Side-chain substitutions in a minibinder against a Halomonas HEPN domain-containing protein

The target is a HEPN domain-containing protein from Halomonas.

Target sequence: MKQEDLQKLSEAILDMDSEAAYRSAISRSYYSAFHAIRELTSDAILDKAPQGSHAVLTAKLESQYGKAIAKHFHKMKRARNSADYDLHKTFFRKDATRMFSDRRFLLDQVAVVHKDLKDNKEEG

Starting binder sequence: MTEEEYERIGEVEAEMEGKGDSEKLRYLEEELIPLLEKLLASGSAKSEEERELIEALALGHELDAKFVAEEIAAQ

Modelled complex:
């Protein structure tokens, strides 16, 4: 299973159009972004931090991309936590689409694009 | 680090799930960050890689604590 599969699931869940669906879509979209970033920043340290991967990833994002990107990721983590655990808070469809936008922004900043640069191209 | 030390870090992290900002900040500042600093100071890391892991965990949770404190101050 690839991280994009989680985002596809999130988008499909969103179409169920209930608050539980919005919450679930937020959670799946966050984890799509989390795994994408983890794969791009992966090294031996991350492989040994199963419970602390979110904190280690925050530290690596800050080190490589600065405090603003780390804070953006922190806000995404906070939104996912609220969606998973805060049953007294009301969620709307807009909250899920905001997470989709936050995911795209984060991935664009970290350059999660495919790095297969071996397509028969010259310097170009 | 021993398996017990890894488990303890995970236990505190799990206890923060679903907590409000004030409680989360308390867990970070009073439990988790001090635990990680103690592990570094006591030499619990068995390799350079493990020491780097504990340092990254400490830095990441310190950043989260700063961000949570900023959220509280903005209220």
């Amino acid at each position: 299973m690839k991280q994009e599969d989680l985002q596809k699931l999130s988008e499909a869940i969103l179409d169920m159009d209930s608050e539980a669906a919005y919450r679930s879509a937020i959670s799946r979209s966050y984890y799509s972004a989390f795994h994408a970033i983890r794969e791009l920043t992966s090294d031996a340290i991350l492989d040994k931090a199963p419970q602390g991967s979110h904190a280690v990833l925050t530290a690596k994002l800050e080190s490589q991309y600065g405090k603003a990107i780390a804070k953006h990721f922190h806000k995404m983590k906070r939104a996912r936590n609220s969606a998973d655990y805060d049953l007294h808070k009301t969620f709307f469809r807009k909250d899920a689409t905001r997470m989709f936008s936050d995911r795209r922004f984060l991935l664009d900043q970290v350059a999660v694009v495919h790095k297969d640069l071996k397509d028969n191209k010259e310097e170009g | 680090m021993t398996e017990e030390e890894y488990e303890r870090i995970g236990e505190v992290e799990a206890e923060m799930e679903g907590k409000g900002d004030s409680e989360k900040l308390r867990y970070l500042e009073e439990e988790l960050i001090p635990l990680l600093e103690k592990l570094l100071a006591s030499g619990s890391a068995k390799s350079e890689e493990e020491r780097e892991l504990i340092e990254a965990l400490a830095l990441g949770h310190e950043l989260d604590a700063k961000f949570v404190a900023e959220e509280i101050a903005a209220q």

All structures and changes in binding described here are computed predictions, not measurements.

1. The binder receives serine in place of Leu63 and tryptophan in place of Glu70. Predicted binding is greatly reduced, and no reliable pose emerges. In the starting design, the first baseline, Leu63 rests against target Thr58 and Glu62, while Glu70 forms salt bridges with target Lys67 and Lys71. Losing either the nonpolar packing or the charge pairing could be responsible.

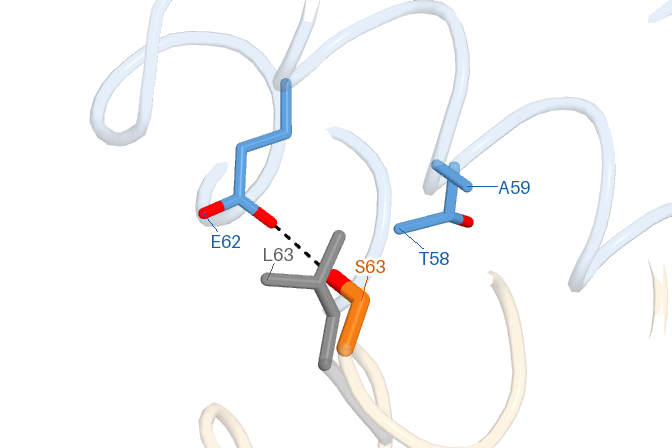
Serine in place of Leu63 beside target Thr58, Ala59 and Glu62, with the old side chain gray, the new one orange and target residues blue. The close-ups each come from a single predicted structure, whose polar contacts are dashed; the description keeps to bonds found in a majority of the models.

2. With arginine in place of Glu52 and histidine in place of Phe67, the predicted effect is strongly negative. The complex cannot be modelled with confidence. In the baseline, Glu52 touches target Ile45, and Phe67 lies across target Lys67, Ala70, Lys71 and His74. Histidine's smaller, more polar ring may cover that surface poorly, although the accompanying charge reversal could also matter.

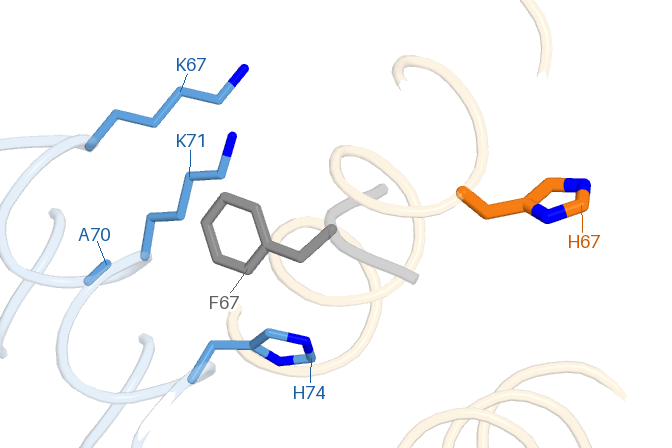
Histidine in place of Phe67, laid onto the earlier pose near target Lys67, Ala70, Lys71 and His74.

3. Alanine in place of Gly20, in a binder loop, is expected to enhance affinity. Neither residue makes steady contact with the target. Elsewhere, binder Lys24 gains a hydrogen bond to target Asn81, and binder Glu49 comes to rest on target Lys48. Alanine allows fewer backbone conformations than glycine, so it may act indirectly by steadying the loop. This variant becomes the baseline.

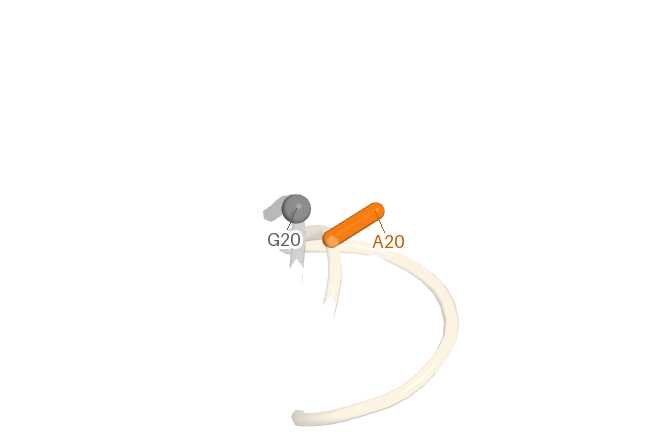
Alanine in place of Gly20, with no target residue close enough to draw.

4. Asparagine in place of Phe67 is predicted to be very harmful. The baseline ring covers target Ala70, Lys71 and His74, whereas asparagine reaches only His74. Binder Leu57 also loses touch with target Pro50. Because the substitution is made alone, it offers direct evidence about position 67, where a small amide appears unable to replace a broad hydrophobic face.

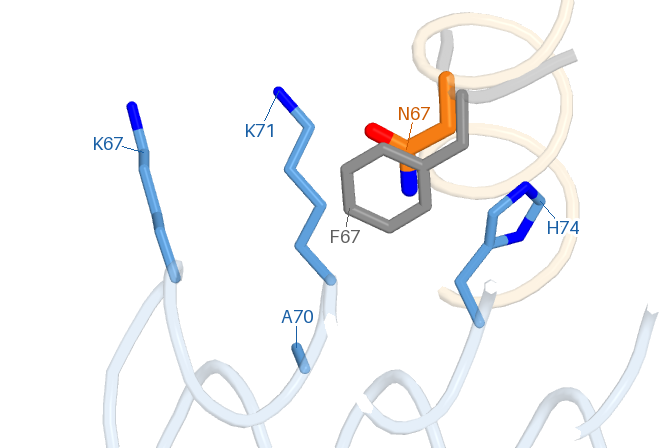
Asparagine in place of Phe67 beside target Lys67, Ala70, Lys71 and His74.

5. Serine in place of Ala56, together with methionine in place of Leu57, is expected to reduce affinity sharply. Both helix 3 positions still touch target Val56, but methionine exchanges target Pro50 for Gly52. In helix 1, binder Tyr6 loses its hold on target Lys48, and binder Ile9 leaves Pro50. A hydroxyl beside valine, or a longer and more flexible chain, may unsettle this nonpolar cluster.

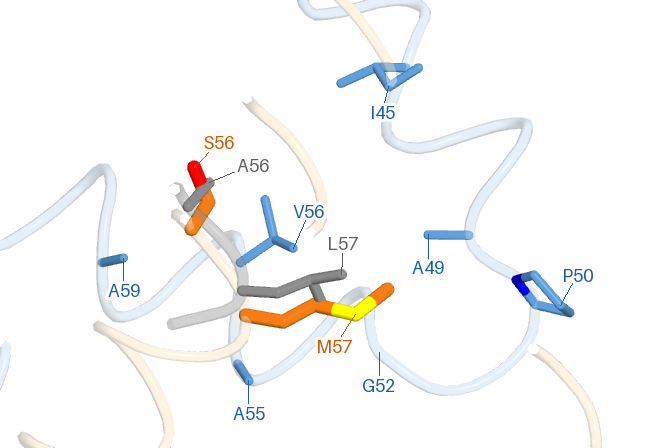
Serine in place of Ala56 and methionine in place of Leu57, near target Pro50, Gly52 and Val56.

6. This variant has proline in place of Glu13 and histidine in place of Leu53. Predicted binding is much reduced, and the binder adopts a different pose. Leu53 originally sits against target Ile45, Lys48 and Ala49; histidine instead meets target Ala20, Arg23 and Asp84, hydrogen-bonding to the Asp84 backbone. Position 13 moves from target Gln51 to Tyr85. Proline may distort helix 1, and histidine may be too polar for the leucine's site.

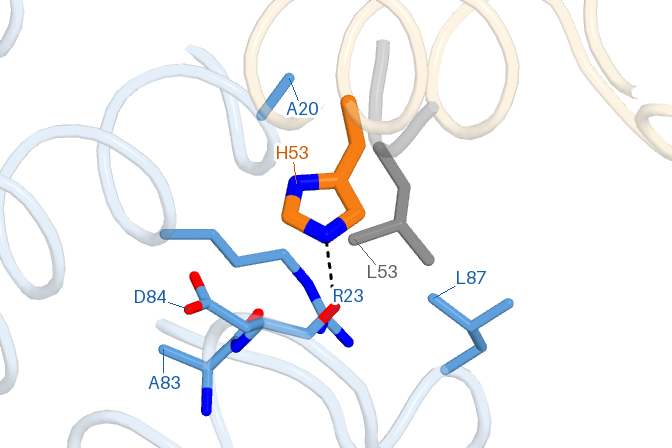
Histidine in place of Leu53 near target Ala20, Arg23 and Asp84, with the old binder laid onto the new pose.

7. For tryptophan in place of Phe67 and aspartate in place of Glu71, the predicted effect is positive. The larger ring keeps target Ala70, Lys71 and His74 and also reaches target Lys67. Where Glu71 only packs against target Arg78, aspartate forms a salt bridge. Binder Glu13 and Ala14 gain contacts with target Gln51, though binder Lys24 now lies near the like-charged Arg78. Wider aromatic coverage and better charge pairing may both contribute, and both substitutions enter the baseline.

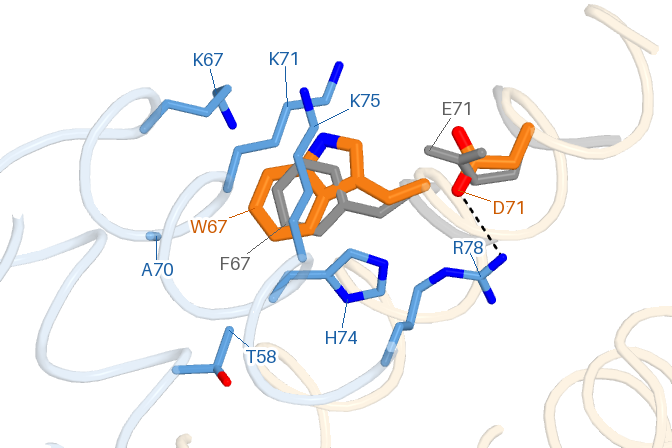
Tryptophan in place of Phe67 and aspartate in place of Glu71, near target Lys67, Ala70, Lys71, His74 and Arg78.

8. With tyrosine in place of Glu17 and glutamine in place of Lys24, predicted binding is essentially unchanged. Glu17 pairs with target Arg80, hydrogen-bonds to Asn81 and touches Tyr85; tyrosine trades all this for packing on target Gln51. Glutamine only grazes Asn81, but removes the positive charge beside target Arg78. Binder Tyr6 also sheds some contacts, while binder Glu13 and Leu57 reach target Gly52. Gains and losses may cancel, and the baseline stays.

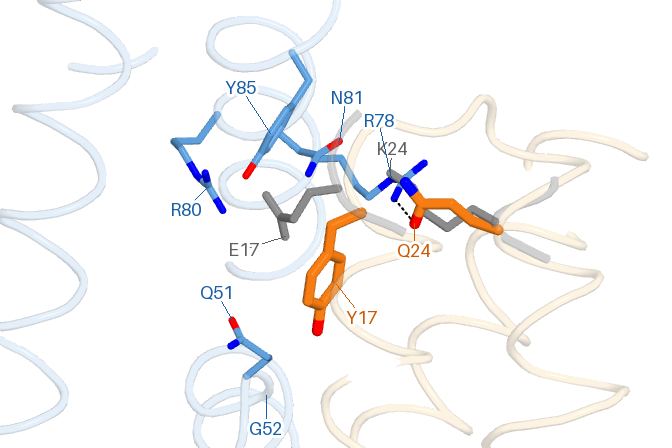
Tyrosine in place of Glu17 and glutamine in place of Lys24, near target Gln51, Arg78, Arg80, Asn81 and Tyr85.

9. Aspartate in place of Tyr6, paired with leucine in place of Glu52, is predicted to be harmful. Tyr6 lies along target Lys48, Ala49 and Pro50 and hydrogen-bonds to the backbone of Lys48 and Ala49. The short aspartate merely brushes target Pro50 and Gln51, and binder Ile9 and Glu13 also lose contacts there. Leucine touches target Ile45 just as glutamate does, so the missing tyrosine is the likelier cause.

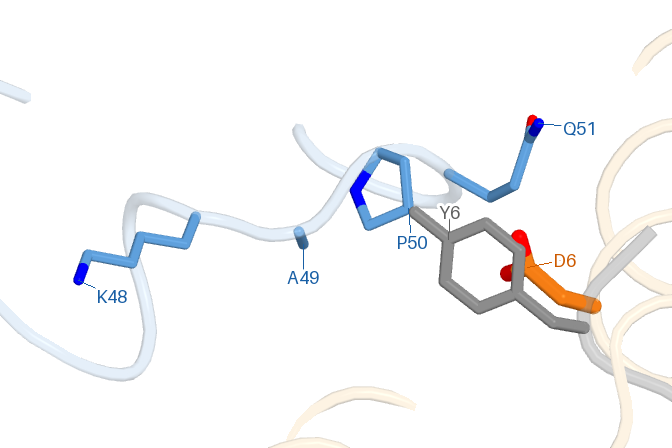
Aspartate in place of Tyr6 beside target Lys48, Ala49, Pro50 and Gln51.

10. The next variant carries lysine in place of Tyr6 and isoleucine in place of Gly60. The predicted effect is severely negative, with no dependable pose. Lysine removes the ring and hydroxyl that engage target residues 48 to 50. Gly60, in helix 3, just skims target Ala55, Thr58 and Ala59, so a branched side chain might hold the helices apart. The two effects cannot be separated.

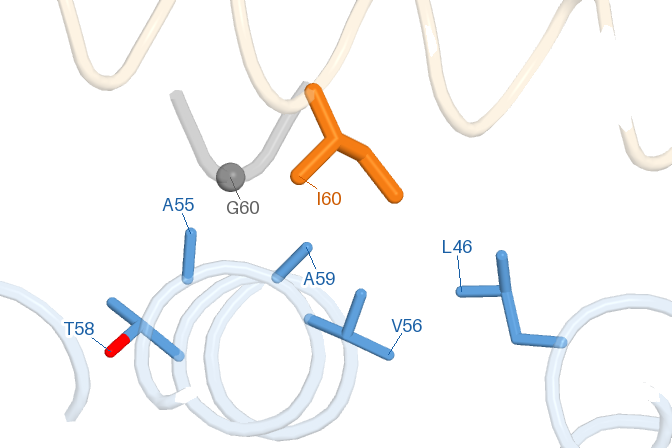
Isoleucine in place of Gly60 near target Ala55, Val56, Thr58 and Ala59.

11. Combining glutamine in place of Asp64 with tyrosine in place of Trp67 is expected to reduce affinity greatly. The model finds no convincing binding mode. In the baseline, Asp64 hydrogen-bonds to target His74 and pairs with target Lys77, and Trp67 covers the adjoining surface. Tyrosine is aromatic, but its hydroxyl may fit poorly there. The longer, uncharged glutamine could equally be at fault.

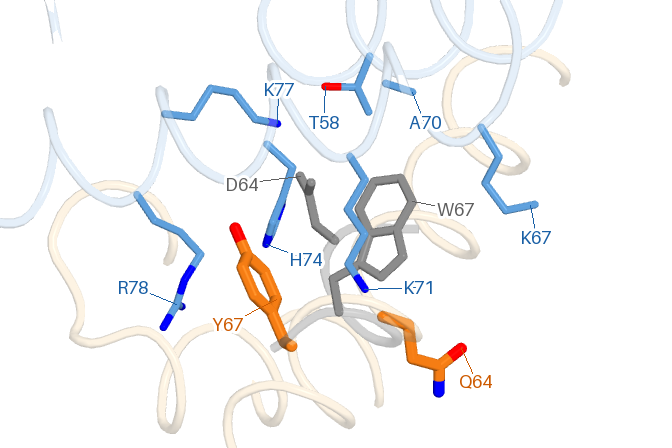
Glutamine in place of Asp64 and tyrosine in place of Trp67, laid onto the earlier pose near target Lys67, Lys71, His74 and Lys77.

12. With arginine in place of Glu17 and phenylalanine in place of Leu53, predicted binding is reduced. Arginine keeps contact with target Tyr85 but loses the bonds to Arg80 and Asn81. Phenylalanine retains target Ile45 and Ala49 and exchanges Lys48 for Val56, while binder Tyr6 loses packing and backbone hydrogen bonds nearby. Since variant 8 tolerates losing Glu17, the added positive charge or the bulkier ring seems the better explanation.

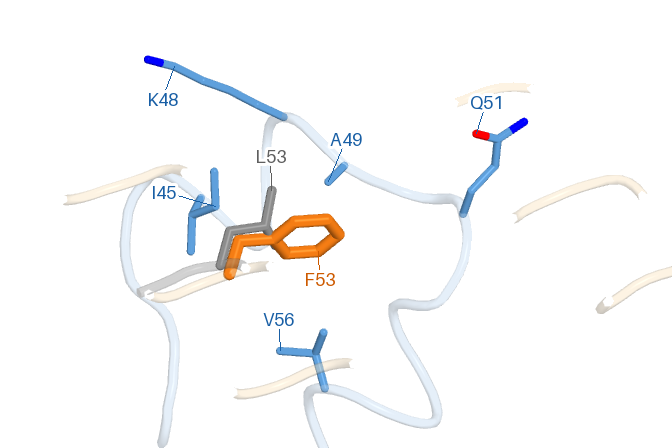
Phenylalanine in place of Leu53 among target Ile45, Lys48, Ala49 and Val56.

13. Valine in place of Tyr6 and methionine in place of Glu49 are together predicted to be highly harmful. No pose can be assigned with confidence. Both original residues engage target Lys48, the tyrosine through packing and a backbone hydrogen bond, the glutamate through packing and a salt bridge. The nonpolar replacements can supply neither polar interaction, which may leave this end of the binder poorly anchored.

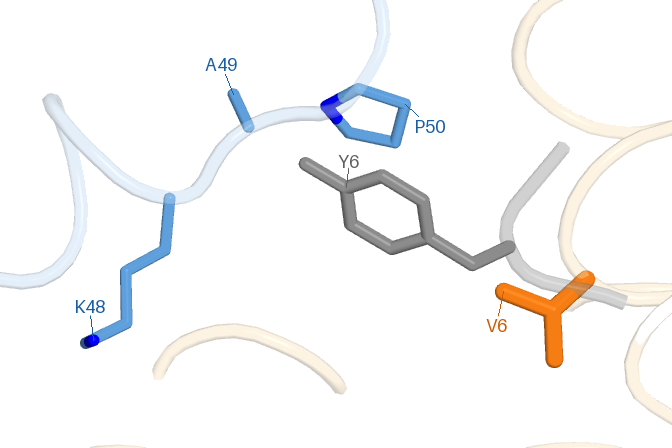
Valine in place of Tyr6, laid onto the earlier pose near target Lys48, Ala49 and Pro50.

14. With alanine in place of Asp64 and glutamate in place of Lys66, predicted binding is improved. Alanine gives up the hydrogen bond to target His74 and the salt bridge to target Lys77. At position 66, however, a like-charge approach to target Lys67 becomes a salt bridge. Binder Trp67 also takes over contact with target Thr58 from binder Leu63. The charge reversal plausibly outweighs the losses, though neither substitution is tested alone. Both pass into the baseline.

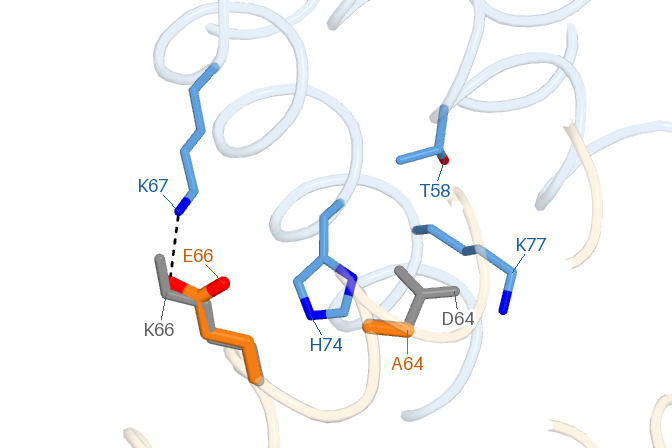
Alanine in place of Asp64 and glutamate in place of Lys66, near target Thr58, Lys67, His74 and Lys77.

15. Aspartate in place of Glu17, with alanine in place of Leu25, is predicted to be harmless but of no clear benefit. The shorter acid keeps target Arg80 and Asn81, loses the salt bridge that Glu17 now makes with target Lys77, and adds a hydrogen bond to target Tyr85. This looks like an even exchange. Position 25 has no steady target contact with either side chain, and the baseline is retained.

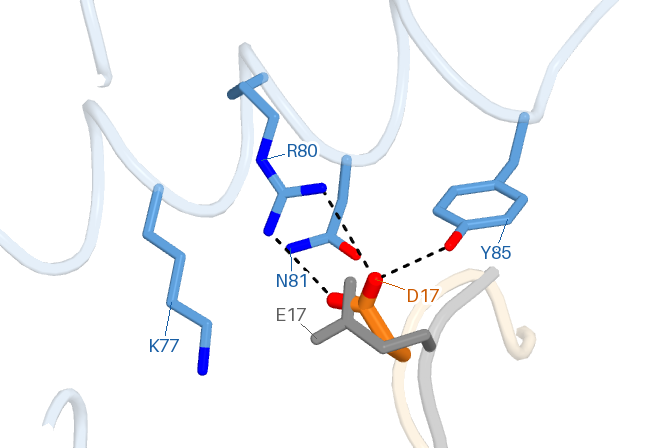
Aspartate in place of Glu17 near target Lys77, Arg80, Asn81 and Tyr85.

16. When the binder has isoleucine in place of Met16 and glycine in place of Asp21, the predicted effect is negative. Position 16 makes no lasting target contact before or after. Glycine removes the salt bridge between Asp21 and target Arg78 and may loosen helix 2, which could account for the result. Binder Tyr6 also loses contacts with target Lys48 and Ala49, a distant change that the local contacts do not explain.

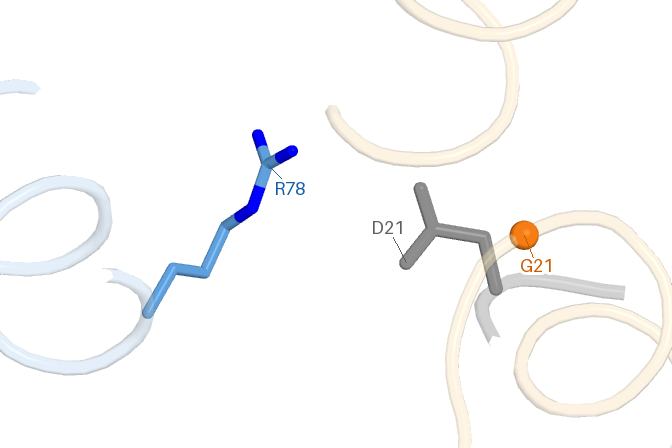
Glycine in place of Asp21 beside target Arg78.

17. Aspartate in place of Glu17, this time with lysine in place of Leu59, leaves predicted binding about the same. Aspartate again exchanges target Lys77 for a hydrogen bond to Tyr85. Lysine packs on target Ala59 as leucine does, presumably through the hydrocarbon part of its chain. Neither substitution is carried forward.

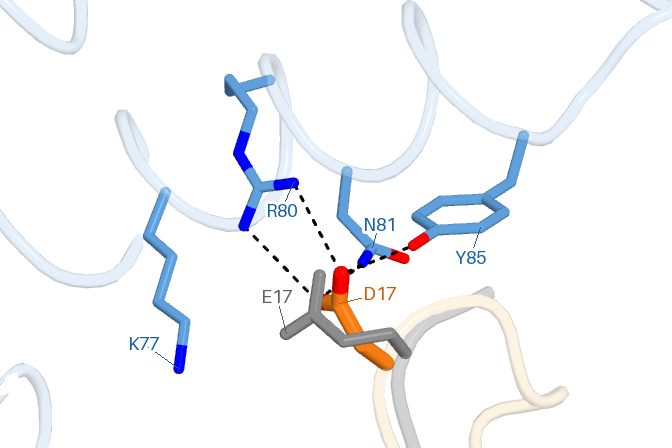
Aspartate in place of Glu17, shown with target Lys77, Arg80, Asn81 and Tyr85.

The best design is variant 14, which carries Ala20, Ala64, Glu66, Trp67 and Asp71. Its modelled interface is confident, and its predicted binding is greatly improved over the start.

Final binder sequence: MTEEEYERIGEVEAEMEGKADSEKLRYLEEELIPLLEKLLASGSAKSEEERELIEALALGHELAAEWVAEDIAAQ

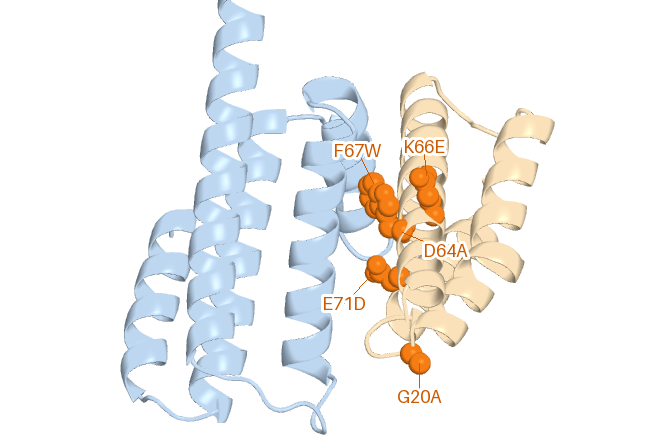
The final complex, with the target pale blue, the binder pale orange and side chains that differ from the start as orange spheres.

The predictions favor a binder that combines hydrophobic packing with acids facing the target's basic residues. Position 67 calls for a large, mostly nonpolar ring over target Lys67, Ala70, Lys71 and His74, with tryptophan in the best design. Tyr6 supplies a ring and hydroxyl for target residues 48 to 50. Leu53, Ala56, Leu57 and Leu63 provide aliphatic packing, and Gly60 leaves room for the target helix. Among the acids, binder Glu49 meets target Lys48, Glu66 meets Lys67, Glu70 meets Lys71, and Asp21 and Asp71 meet Arg78. Position 17 accepts either acid beside target Arg80, but its salt bridges, like that of Asp64, appear dispensable when other changes accompany their loss. Away from the contacts, alanine is favored over glycine at position 20.

The predictions argue against small polar residues at 67, replacing Tyr6, adding bulk at 60, polar substitutions in the aliphatic contacts near target Ile45 and Val56, and placing positive charge opposite the target's lysines and arginines. Most of these preferences rest on paired substitutions; only alanine at 20 and asparagine at 67 are tested alone.